Scientist: The target is the bacterial phenol hydroxylase P2 protein. Where does our 89-residue minibinder sit on it?

Colleague: The binder's first strand pairs with a target strand, while its helices cover neighbouring strands and loops. All structures here, and every shift in binding, come from computation and have not been checked by experiment.

Scientist: The target sequence is: MADVSKVFLALQAVEESKAVVAAIEKDNPATVIEYDAAMVKITTPGRLTIHAQTVSDLIGREWDTQELQIILITLSGNVDEDYDHFTLFWD

The starting binder, our first baseline, is: KKKHHIVIFGPKALENETEEYSADELREALSNLEGYEEIEEYLYDLFIKAGYSEEIAEAAAEAVLEEFEEAAEDEDIDEVIIEFRPLFR

Co-folded model of the target and the binder:
């Protein structure tokens, strides 16, 4: 399998992150999730998109990508972000 | 040539903590245990300065170090940039 550049996202391992992690897995099937202490490490080949609608559906309320500010620790990649999506990618 | 971007989020502003590394510098530093440990300790301190717990800082430093190792192996990357971004923009 050809090795593509991976994007990386680290979230705090808190209750608020659970639905976001689930949404990422649902919408990005090649994603690898690793739990470490108080951190969740998320690695996706190519690009990773968080769709706000998927998170909203999982938690039963409106969620937008500004709420990521509460749980983000670090990431690698270029960011394309709007209220309805948050995308990490390489050019 | 490409730049590999890493963003660290934190409640404290670290305006003078934008760091640029050439890929060659990373390859040399990561070629031996002493350089590897120095980079890991530096990254740990960055996360501590950003306001994270020791537990998070340890895990996050290891994760970013893995990113440095991957960037060092990619011939298309010539620089790695660490940017600090405040949480409530």

What does F47→A + A59→I do to the binder?

Colleague: It makes a far poorer predicted binder. F47, in the second helix, rests against target I73 and T74, and alanine gives that up. In the third helix, I59 trades target D36 for A38 and keeps M39. The missing ring is a plausible cause, though the edits aren't separated.

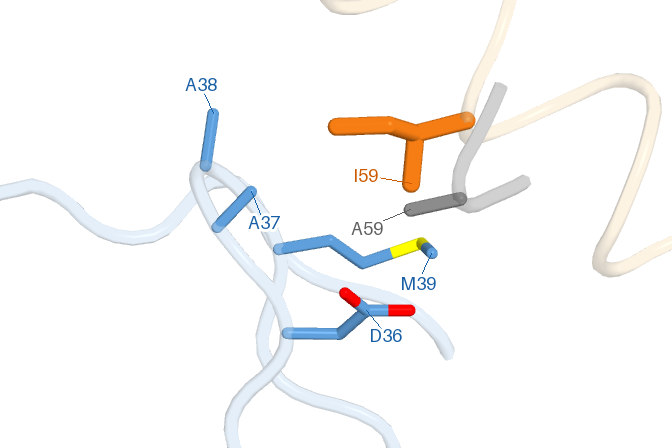
A59→I near target D36, A37, A38 and M39, with the old side chain gray, the new one orange and target residues blue. Each close-up shows one of several predicted models, with close polar atoms joined by dashes; the discussion ignores those that don't recur across predictions.

Scientist: And I6→M + V64→P + R89→V?

Colleague: That design is a poorer predicted binder. M6 skims target T74 to S76 as isoleucine does, position 64 shifts its faint contact from target T74 to F8, and loop position 89 stops grazing target Q69. Those changes explain little, but proline may disturb the third helix.

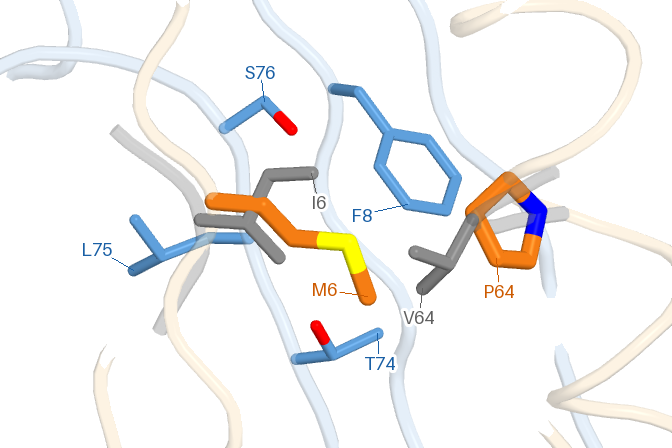
I6→M + V64→P with target F8, T74, L75 and S76.

Scientist: What about I6→K + A63→V + V64→Y?

Colleague: A far poorer predicted binder results. V63 keeps target F8 and K41, and Y64 leans on target T74, but K6 only brushes target S76, and binder F9 loses its packing against target I73. Added bulk or charge may unsettle the paired strands, despite new contacts from binder F88.

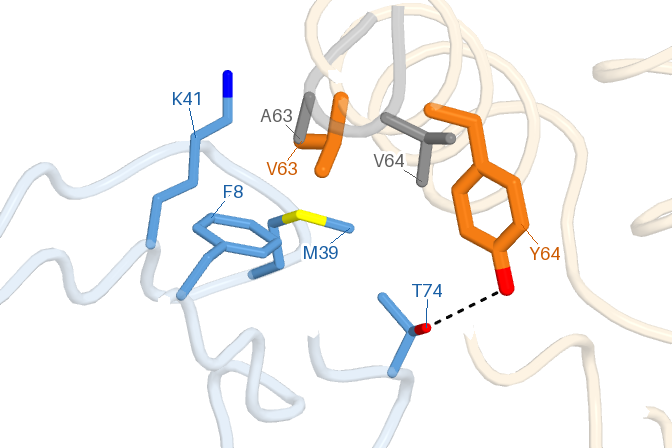
A63→V + V64→Y beside target F8, M39, K41 and T74.

Scientist: How does F9→Q + F88→L fare?

Colleague: It is about equal as a predicted binder, so the baseline stays. F9, in the first strand, lies along target L72 to L75. Glutamine keeps L72 and the backbone hydrogen bond with I73, and adds a bond to the backbone of target Q69, perhaps offsetting the lost packing. Loop position 88 grazes Q69 either way.

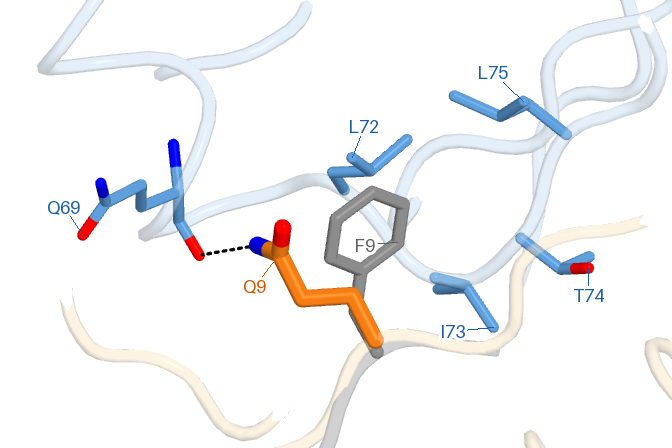
F9→Q with target Q69 and L72 to L75.

Scientist: And F9→Y alone?

Colleague: It is neither a better nor a poorer predicted binder, and isn't kept. Tyrosine loses target T74 but retains L72, I73, L75 and the backbone bond, so its hydroxyl seems tolerated without adding anything.

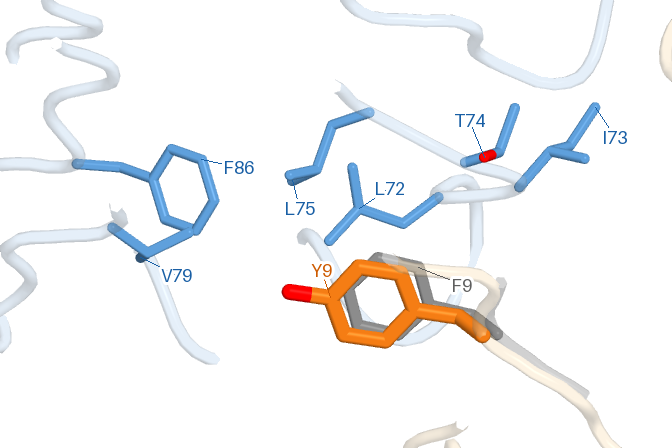
F9→Y with target L72 to L75, V79 and F86.

Scientist: What comes of I56→S + F88→A?

Colleague: This is a much poorer predicted binder. I56, in the third helix, nestles against target Q12, A38 and I73, whereas small, polar serine scarcely reaches A38. Since A88 gains contact with target Q69, the lost hydrophobic packing at 56 is the likelier cause.

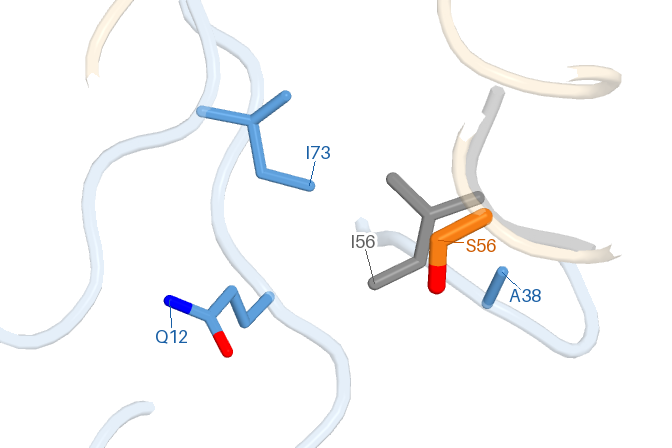
I56→S near target Q12, A38 and I73.

Scientist: How about Y52→H + E67→Q?

Colleague: That gives a better predicted binder, which becomes the baseline. Loop residue H52 stays against target I73 but drops the bond to target L72's backbone. Q67 keeps target F8 and its hydrogen bond to target S76, and now sits snugly against S76 too. Elsewhere, binder H5 gains a bond to target G77 and binder R85 a salt bridge with target E81, while binder E66 loses its bridge to target K41. A neutral amide may suit the target's F8 ring better than a charge, but either edit could be responsible.

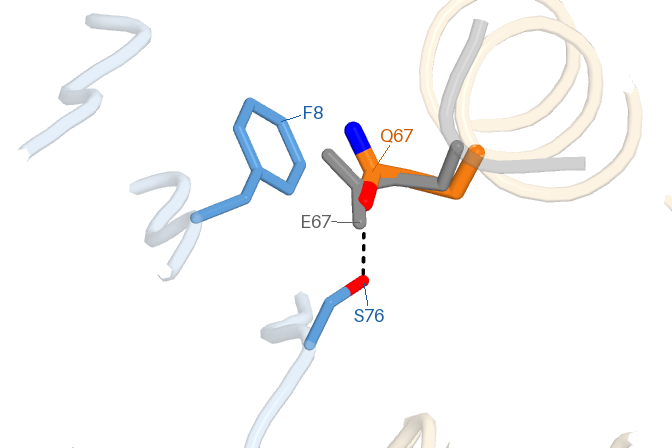
E67→Q beside target F8 and S76.

Scientist: From there, what does H5→F + I8→V + F47→H give?

Colleague: A poorer predicted binder. F5 keeps the backbone pairing with target G77 but loses histidine's extra bond to it. Position 8 stays marginal, and H47 only skims target I73 and T74. That again suggests this patch favors phenylalanine at 47.

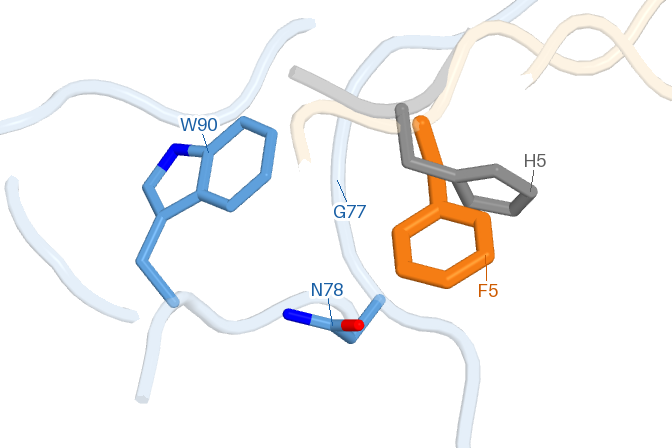
H5→F with target G77, N78 and W90.

Scientist: And V7→K + Q67→I?

Colleague: The pair makes a poorer predicted binder. K7 preserves the strand's backbone bonds and reaches target V79, but puts a charge beside that hydrophobic residue and L75. I67 cannot hydrogen-bond to target S76, and binder R85's salt bridge disappears. Any of these could contribute.

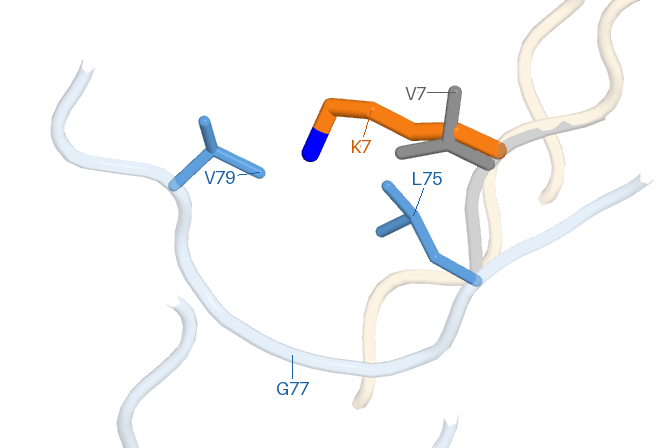
V7→K near target L75, G77 and V79.

Scientist: What happens with H5→K + V7→I + A59→L?

Colleague: It is a better predicted binder, and all three edits join the baseline. K5 and I7 maintain the backbone pairing, with I7 against target L75, while L59 adds target A38 to M39. Binder I6 settles onto target S76 as binder Q67 leaves it, and histidine's extra bond to target G77 goes. Fuller hydrophobic coverage may outweigh those losses, though no single edit can be credited.

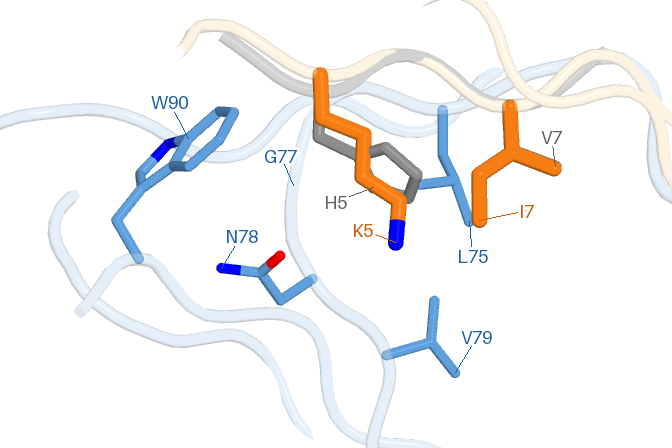
H5→K + V7→I with target L75, G77, N78, V79 and W90.

Scientist: What about F9→L + R85→Y?

Colleague: That design is a far poorer predicted binder. L9 hardly meets target L72 and I73, and loses the backbone bond that glutamine and tyrosine preserve. In the third strand, Y85 replaces the salt bridge to target E81 with a hydrogen bond. Both losses may matter.

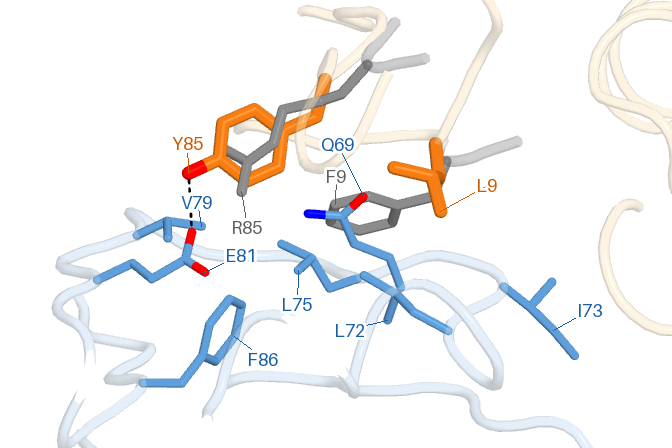
F9→L + R85→Y with target Q69, L72, I73, L75, V79, E81 and F86.

Scientist: And L87→V?

Colleague: This edit alone yields a better predicted binder and is carried forward. Both side chains at this loop position rest on target Q69, so the contacts don't explain the gain.

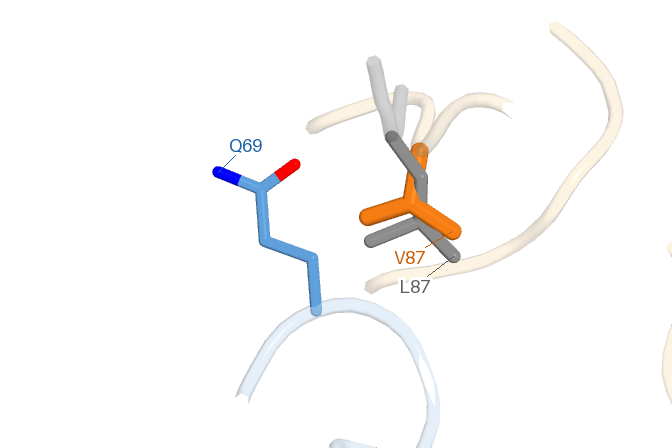
L87→V beside target Q69.

Scientist: How does H4→Y + F9→M + E54→K do?

Colleague: It comes out a poorer predicted binder. In the first strand, Y4 keeps target W90 and adds packing and a hydrogen bond with target S76. M9 holds its backbone bond but loses target T74 and L75. Helix position 54 has no lasting target contact in either form.

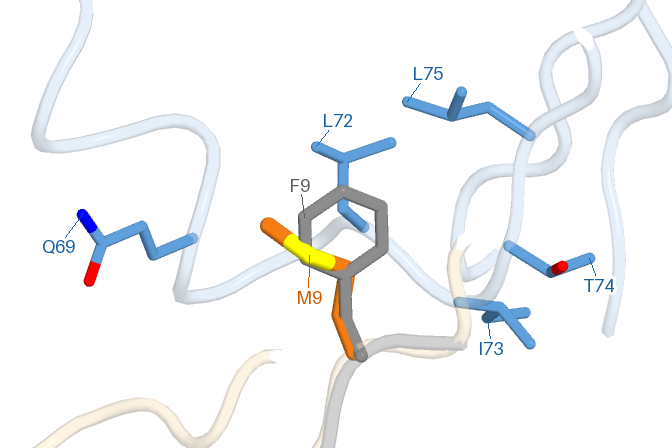
F9→M with target Q69 and L72 to L75.

Scientist: And just H4→Y + F9→M?

Colleague: Also a poorer predicted binder than the baseline. Both positions change contacts as before, so the decline doesn't require K54. Methionine may cover less than the ring without glutamine's compensating bond, but Y4 could also be costly.

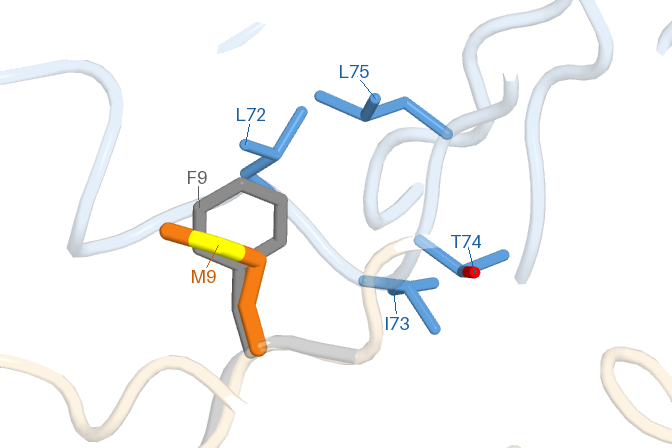
F9→M with target L72, I73, T74 and L75.

Scientist: What of K2→D + V64→K + V87→P?

Colleague: The result is a much poorer predicted binder. Position 2 stays clear of the target, and P87 keeps target Q69. K64 reaches target F8 and T74 and hydrogen-bonds to L75 and S76, while binder A63 loses target F8 and binder I56 swaps target A38 for Q12. Burying lysine may cost more than its bonds repay.

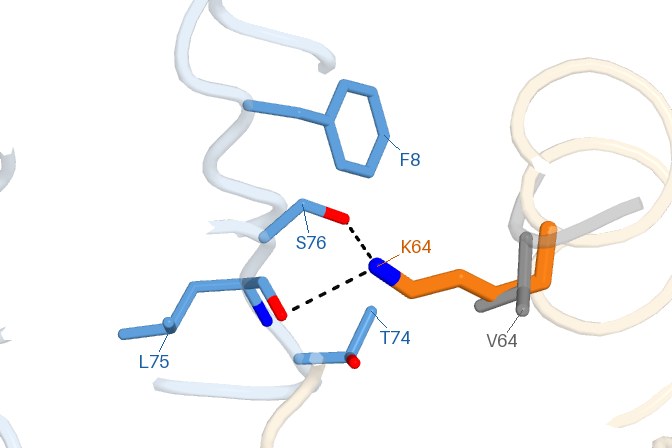
V64→K among target F8, T74, L75 and S76.

Scientist: And K2→R + I6→W?

Colleague: It is a far poorer predicted binder. R2 gains a hydrogen bond to target S5, and W6 spreads beyond target S76 to F8, T74 and L75, but binder I56 loses target A38. The large ring may wedge the surfaces out of position even as it adds contacts.

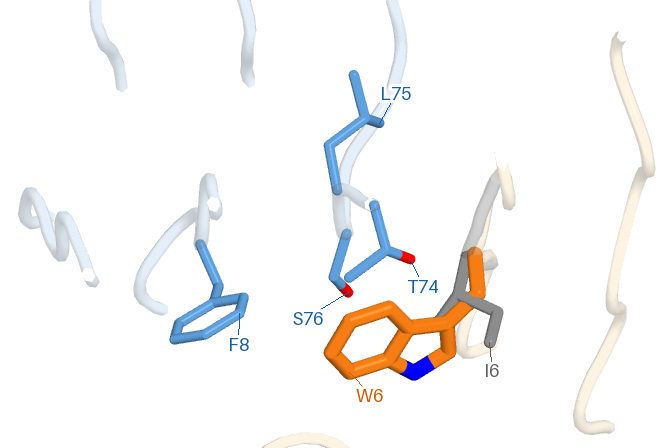
I6→W among target F8, T74, L75 and S76.

Scientist: Which design is best overall?

Colleague: The one carrying H5→K + V7→I + Y52→H + A59→L + E67→Q + L87→V. It is a far better predicted binder than the start, with a confidently modelled interface.

Its sequence is: KKKHKIIIFGPKALENETEEYSADELREALSNLEGYEEIEEYLYDLFIKAGHSEEIAELAAEAVLEQFEEAAEDEDIDEVIIEFRPVFR

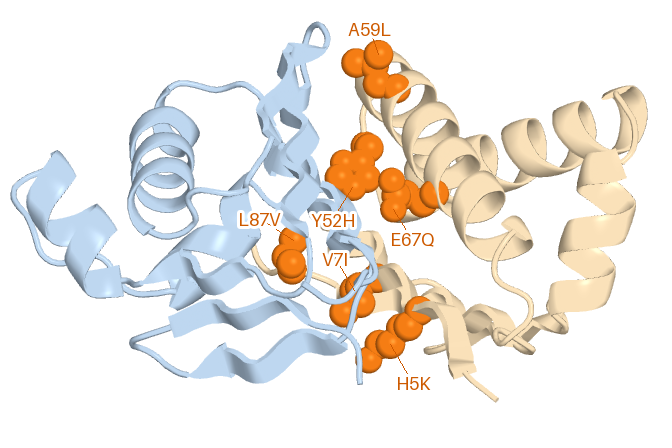
The final complex, with the target pale blue, the binder pale orange and side chains that differ from the start as orange spheres.

Scientist: So what does this target want from a binder?

Colleague: The predictions favor a strand whose positions 5, 7 and 9 pair with the backbone of target G77, L75 and I73. Around it they favor hydrophobic side chains: I7 on target L75, F47 and I56 on target I73, and L59 on target A38 and M39. Binder position 9 suits phenylalanine, with tyrosine and apparently glutamine tolerated, and valine beats leucine at 87. The favored design also has H52 by target I73, neutral Q67 by target F8, and salt bridges from E66 and R85 to target K41 and E81.

They disfavor designs that shrink binder 47 or 56, put leucine or methionine at 9, add bulk or charge at 6 or 64, or place lysine at 7 or proline at 64. Most of these edits come in combinations, so their individual roles remain inferences.